The amidase AmpD (1,6-anhydro-N-acetylmuramyl-L-alanine amidase) posed a problem of mixed chemistry. Nonpolar and aromatic side chains, which call for close packing, lay beside charged loops, whose burial is costly without polar partners. All structures and binding outcomes described here were computed, and none came from an assay.

Target sequence: MTAWDGAGWHRQAQRAPSPYHDERPVSTVVDLLVVHAISLPPEGFGSGDVQRFFMGTLDFSSYPYYGALRDLHVSAHFFIERDGTLWQHVGVFQRAWHAGASAWQGRPACNDYSVGVELEGSESTTFMPIQYQRLATLATDLQGLFPGMNPERMVGHSDIAPGRKWDPGPGFSWSYLAAVSKNSGTAASA

Starting binder, a 63-residue minibinder: MEEEEEFSKMTPAEIMEKLKGMTLEEIIEFFRKYGLSHEQFDIDDIIDLAYPKYQAAKVAGSH

Predicted complex (target, then binder):
């Protein structure tokens, strides 16, 4: 059984559709995975407010500073909580609005050709082993769907928006992700 | 408006620097008035800007 349905939704993800998406440019090859970090409220892990924000259902009265978010319409394709729960907000064939002003290797507008994955975390935290396991499995599944999305095409938000963005931050280990990916990739068909 | 046109010429970094000089209420009004573009900003840009000002305003407001 493929990991994906016909519309680009992962069969093991909790499906929570965002209204904040549109079409990718015609004939665009999807070949970049952008890793982000997020928590809302800051370091308030497990709140559910990240999911609500991407779904357009956040209660902006919960905190005064949420008012600054009211008209910001953003989404990621995926969100991975501290406990490894995988959420999907946008089908991978559609464009999520996650990268902002960005470029990779001279090509602007990374939203057009990338998949965005948010890890629940902060600039001051490391990430949970289960988050790496889920990300590694998801990355492998994406590479099966998008052949150009090889391991060299996985970058941080800070890599595509240098000087402006910090995430996924110093607590994120690319070498640990690579080690987990290597181990998860040894499964053989029966 | 002339202010909206001026902001359309600014990079995201220039906009963020200008907003750093504003209070939380001014930032909220700025985004309500001029909008936010997902091409320029994401959630943690706004939280990194607004959350410390909320904390500072909370301390000041208690006096």
């Amino acid at each position: 059984m493929t990991a994906w349905d016909g519309a680009g939704w992962h069969r093991q993800a909790q499906r929570a559709p965002s209204p904040y998406h549109d079409e990718r440019p015609v004939s665009t090859v999807v070949d970049l995975l952008v890793v982000h970090a997020i928590s809302l409220p800051p370091e308030g892990f497990g709140s559910g407010d990240v999911q609500r924000f991407f779904m357009g259902t956040l209660d902006f009265s919960s905190y005064p500073y949420y008012g600054a978010l009211r008209d910001l319409h953003v989404s990621a394709h995926f969100f991975i909580e501290r406990d490894g729960t995988l959420w999907q907000h946008v089908g991978v064939f559609q464009r999520a609005w996650h990268a902002g002003a960005s470029a990779w290797q001279g090509r602007p507008a990374c939203n057009d050709y990338s998949v965005g994955v948010e890890l629940e975390g902060s600039e001051s935290t490391t990430f949970m082993p289960i988050q790496y396991q889920r990300l590694a499995t998801l990355a492998t599944d994406l590479q099966g769907l998008f052949p150009g999305m090889n391991p060299e095409r996985m970058v941080g938000h800070s890599d595509i928006a240098p000087g402006r963005k910090w995430d996924p931050g110093p607590g994120f280990s690319w070498s640990y992700l690579a080690a987990v990916s290597k181990n998860s990739g040894t499964a053989a068909s029966a | 408006m002339e202010e909206e046109e001026e902001f359309s010429k600014m990079t995201p970094a220039e906009i963020m620097e200008k907003l750093k000089g504003m209070t939380l209420e001014e930032i909220i009004e700025f985004f309500r008035k001029y909008g936010l573009s997902h091409e320029q900003f994401d959630i943690d840009d706004i939280i990194d800007l607004a959350y410390p000002k909320y904390q500072a305003a909370k301390v000041a407001g208690s006096h």

The binder's third and fourth helices rested against target P64, Y65, A68 and L69, while acidic side chains reached target R164 and K165. Each design was made from the current lead, initially the starting binder, and compared with it.

## Design 1

R32->Q and F41->L changed binder residues that grazed the target, helix 3 R32 at D71 and loop F41 at L72, V74 and R164. The predicted effect on binding was neutral, and neither was kept. The glutamine brushed target R70 and D71, and the leucine only L72, suggesting that little had depended on these contacts.

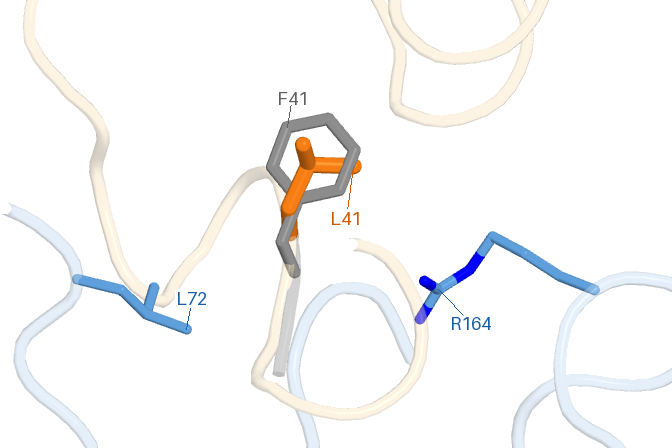
F41->L near target L72 and R164, with the old side chain gray, the new one orange and target residues blue. Each close-up shows one of several predicted models, with close polar atoms joined by dashes; the description keeps to bonds found in a majority of the models.

## Design 2

Four mutations came together: L36->F, D42->E, I46->R and Y54->H. The original residues had packed on target D71 and L72 (L36), bonded to H157 and K165 (D42), and covered A68 and L69 (I46) and P64 and Y65 (Y54). The combination was predicted to be highly unfavorable and was dropped. No reliable binding geometry emerged. Placing arginine against nonpolar surface was one plausible cause, though not isolated.

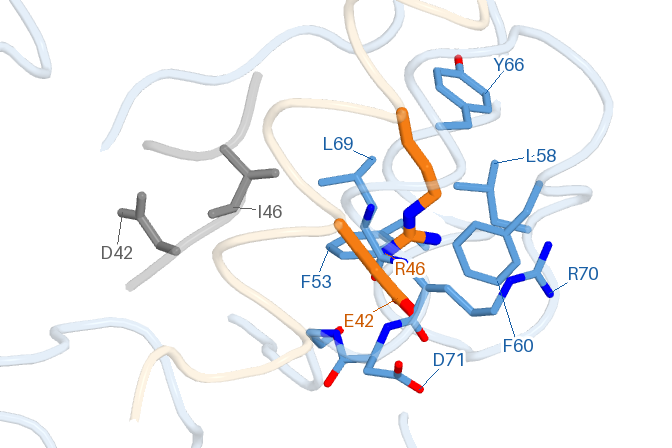
D42->E and I46->R overlaid on the earlier pose, with target residues including F53, L69, D71 and L72.

## Design 3

F31->M, F41->L, I46->L and I47->V exchanged nonpolar side chains. F31 had rested on target A68, F41 loosely near L72, I46 on A68 and L69, and I47 on L40, Y65 and L69. Modelling suggested poorer binding, so the lead stood. The methionine only grazed target A68, the new binder L46 shifted to L69 and L72, and the valine met P42 and L69. Binder L36 also lost its packing. Shape evidently mattered as well as hydrophobicity.

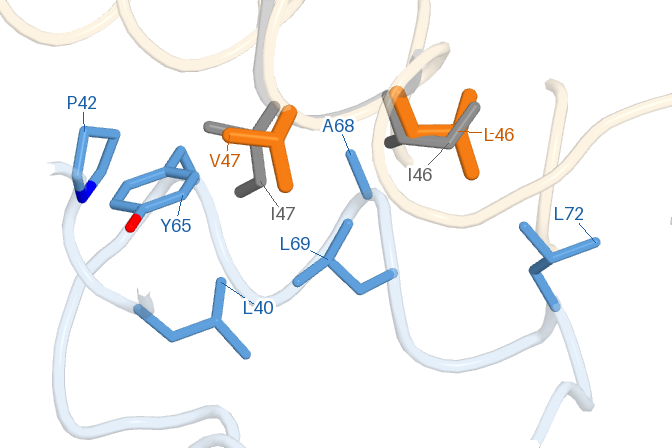
I47->V and I46->L among target L40, P42, Y65, A68, L69 and L72.

## Design 4

Q40->L replaced a binder loop glutamine lying lightly against target G100, A101 and R164. Its computed effect on binding was detrimental, and it was discarded. Leucine made the same faint contacts, which left the loss unexplained, although a nonpolar group may have suited these polar surroundings less well.

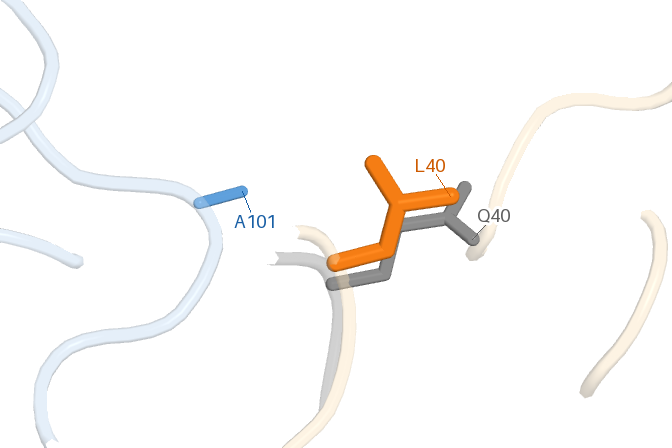
Q40->L beside target A101.

## Design 5

E39->N, D42->E, D44->L and D48->S altered four binder acids. E39 had paired backbones with target A101, D42 and D44 had formed salt bridges with K165, and D48 had hydrogen-bonded to W166. The prediction was strongly unfavorable, and the lead stayed. The binder could not be placed with confidence, perhaps because removing three negative charges and lengthening a fourth side chain disrupted too much of the polar network.

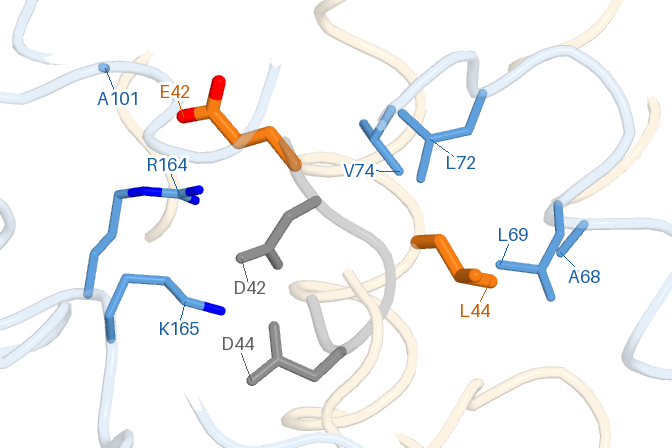
D42->E and D44->L overlaid on the earlier pose, with target residues including L72, A101, R164 and K165.

## Design 6

L24->I moved the branch point of a helix 3 side chain that packed on target P64 and Y65. The calculation suggested poorer binding, and leucine was retained. Isoleucine held Y65 but lost P64, probably because branching nearer the backbone changed its reach.

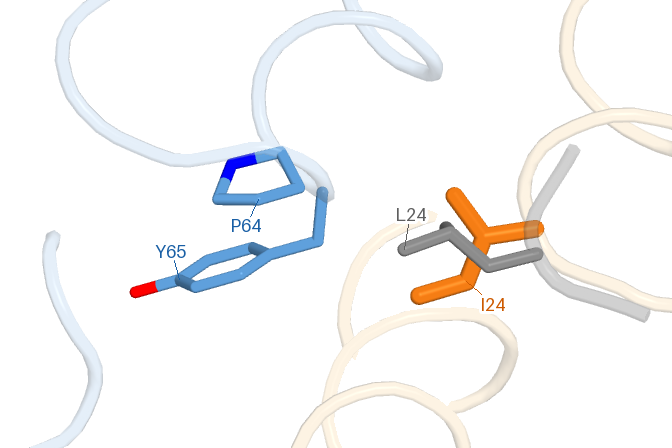
L24->I against target P64 and Y65.

## Design 7

I15->T changed a helix 2 residue without steady target contact, and Y51->L a helix 4 residue lying on target P42 and Y65. The predicted effect was favorable, and this design became the current lead. Threonine likewise made no steady contact, and leucine kept only Y65. The contacts did not explain the gain, and neither mutation could be credited alone.

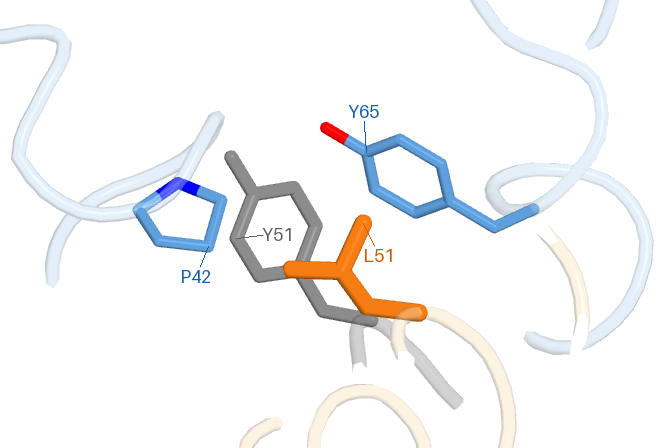
Y51->L with target P42 and Y65.

## Design 8

R32->W replaced an arginine that, in the current lead, made a backbone hydrogen bond to target D71 and sat near the like charge of R70. It was computed to be unfavorable and was rejected. Tryptophan packed on R70 and removed the repulsion, but the hydrogen bond vanished. Since glutamine had been tolerated in design 1, bulk or lost polarity seemed the likelier problem.

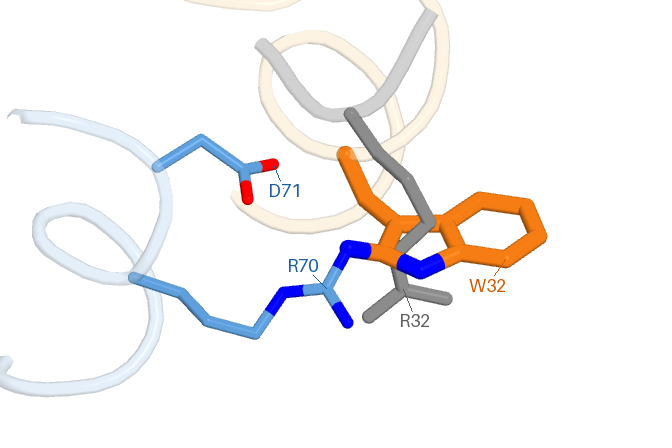
R32->W near target R70 and D71.

## Design 9

L51->W enlarged a binder side chain resting on target Y65. Modelling pointed to weaker binding, and the lead was unchanged. The indole spread across target P41, P42 and Y65, but binder I47, one helical turn away, lost Y65 and L69. In this background, the added packing may not have repaid that loss.

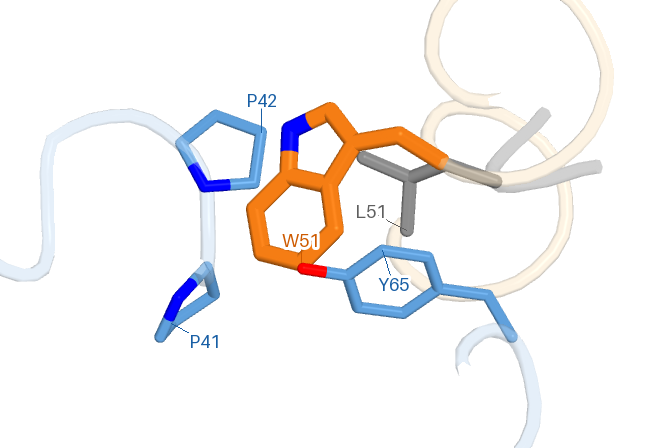
L51->W against target P41, P42 and Y65.

## Design 10

This design combined Q40->K, I43->L, D44->G and L51->W. Q40 had skimmed target A101 and R164, and I43 had packed on I38, L40, F53 and L69. D44 had engaged target K165 and W166 close to the like-charged D167, and L51 had touched Y65. The predicted effect on binding was favorable, and all four entered the current lead.

The lysine made backbone hydrogen bonds with target A101 and R164, binder L43 added target F54, and the tryptophan covered P42 and Y65. Glycine gave up the salt bridge but also the repulsion, and binder D42 regained a hydrogen bond to target H157. Binder I47 lost the same contacts as in design 9, so the other three mutations presumably offset or accommodated the tryptophan.

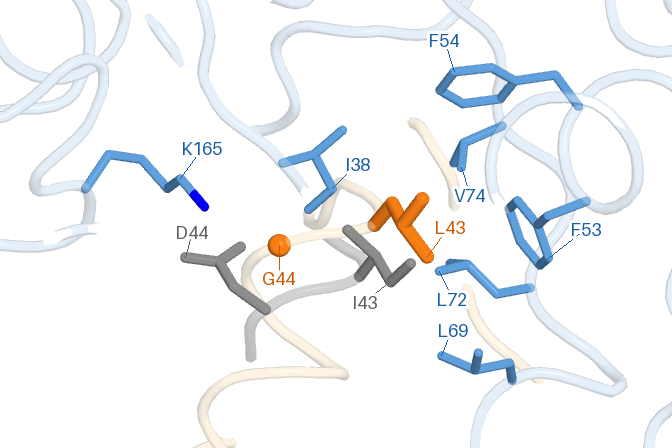
I43->L and D44->G with target residues including I38, F53, F54, L69 and K165.

## Design 11

S8->K added a charge in helix 1, where the binder had no steady target contact. Essentially no effect on binding was predicted, and serine stayed. Lysine also failed to reach the target, consistent with a position outside the interface.

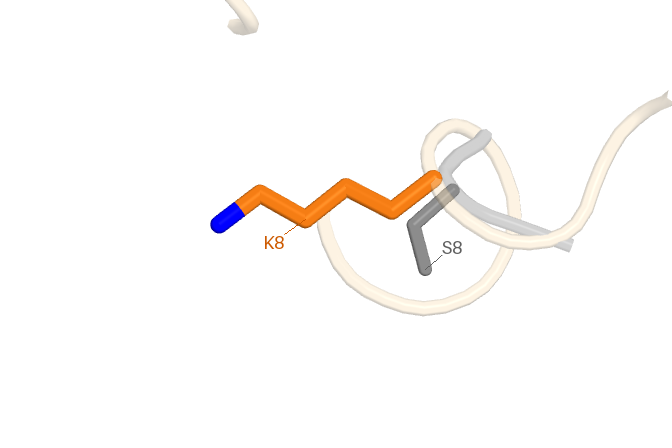
S8->K, with no target residue close enough to be drawn.

## Design 12

F31->T and Y54->D removed two binder rings, the first from target A68 and the second from P64 and Y65. The calculation suggested roughly unchanged binding, and the lead was retained. Threonine merely brushed target G67, A68 and D71, while aspartate still lay against P64 and Y65. Why losing both rings cost so little was unclear.

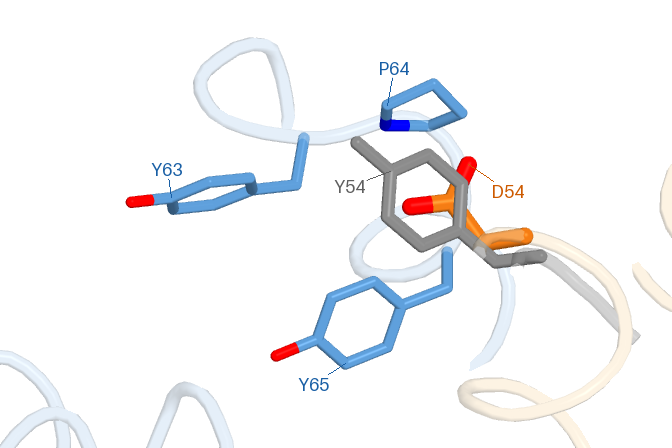
Y54->D near target Y63, P64 and Y65.

## Design 13

L36->I reshaped a binder loop residue packed on target D71 and L72. Its computed effect was favorable, and it joined the current lead. Isoleucine packed on L72 alone, possibly keeping a useful nonpolar contact while leaving the D71 carboxylate freer to interact with water.

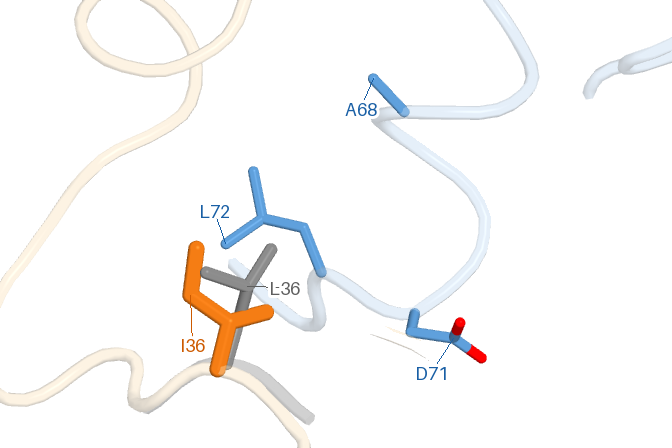
L36->I beside target A68, D71 and L72.

## Design 14

L24->F and Y54->L altered the binder residues flanking target Y65, with Y54 also covering P64. The pair was predicted to be very unfavorable and was dropped. Phenylalanine reached target P64, Y65 and A68, and leucine kept tyrosine's partners, but binder F31 lost A68. The new ring may have crowded it out, although the two mutations were not separated.

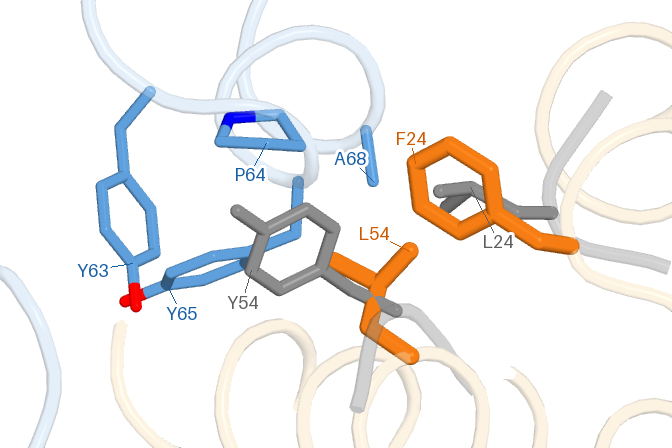
L24->F and Y54->L around target Y63, P64, Y65 and A68.

## Design 15

Y54->D alone replaced the tyrosine covering target P64 and Y65. Modelling suggested much poorer binding, so tyrosine remained. Aspartate made no steady contact, binder F31 lost target A68, and binder K40 lost its bond to R164, despite a new salt bridge from binder K53 to target E123. Design 12, with T31 and L36 in the binder, had tolerated this mutation, so its cost apparently depended on context.

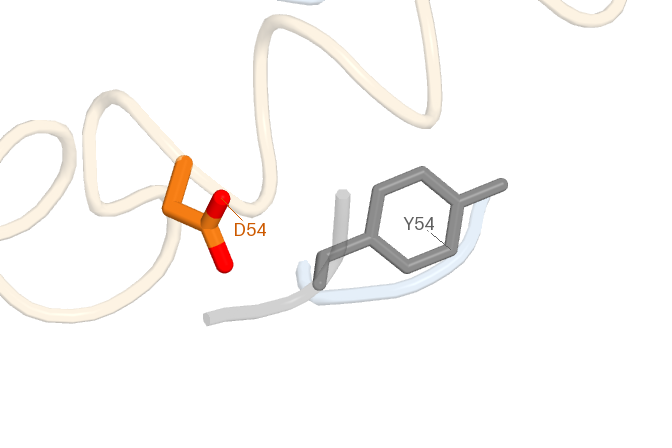
Y54->D with the old binder overlaid on the new pose and no target residue close enough to be drawn.

## Design 16

I36->V, K40->R, D45->N and I46->Y came together. I36 had packed on target L72, K40 had bonded with A101 and R164, D45 had formed salt bridges with R164 and K165, and I46 had covered A68, L69 and L72. The predicted effect was severely detrimental, and none was kept. No dependable placement was found. Neutralizing D45 and enlarging I46 were both plausible causes.

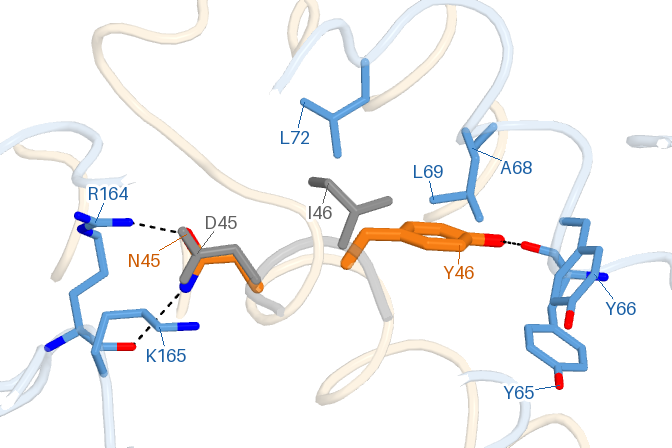
I46->Y and D45->N with target residues including A68, L69, L72, R164 and K165.

## What the target favored

The best binder overall was design 13, carrying I15->T, L36->I, Q40->K, I43->L, D44->G and Y51->W. It was predicted to bind far better than the starting binder, through a confidently modelled interface.

Final sequence: MEEEEEFSKMTPAETMEKLKGMTLEEIIEFFRKYGISHEKFDLGDIIDLAWPKYQAAKVAGSH

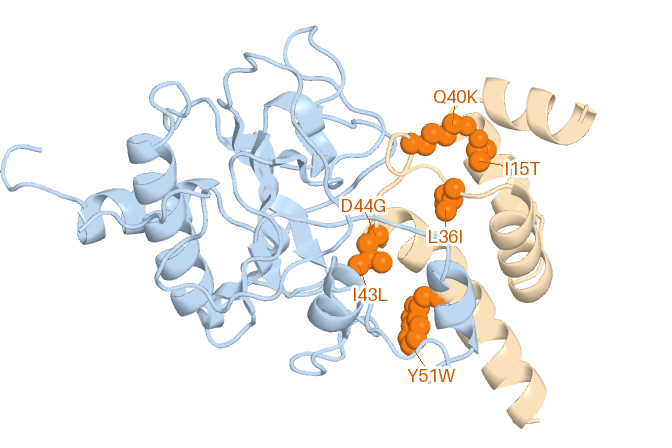
The final complex, with the target pale blue, the binder pale orange and side chains that differ from the start as orange spheres.

The predictions favored closely fitted aliphatic side chains at the center: binder L43, I46 and I47 over target I38, L40, F53 and L69, with binder I36 on L72. Around target Y65 they favored leucine at binder position 24 and, in the final background, tyrosine at 54, while the preferred size at 51 depended on other mutations. The favored polar arrangement paired the backbones of binder E39 and K40 with target A101, and set aspartates at binder positions 42, 45 and 48 against target H157, R164, K165 and W166. The acid at 44 appeared dispensable.

The predictions argued against tryptophan at binder position 32, leucine at 40 and reshaping L24. Less certainly, since those mutations came in groups, they also disfavored charged or bulky residues at 46 and removing several acids at once.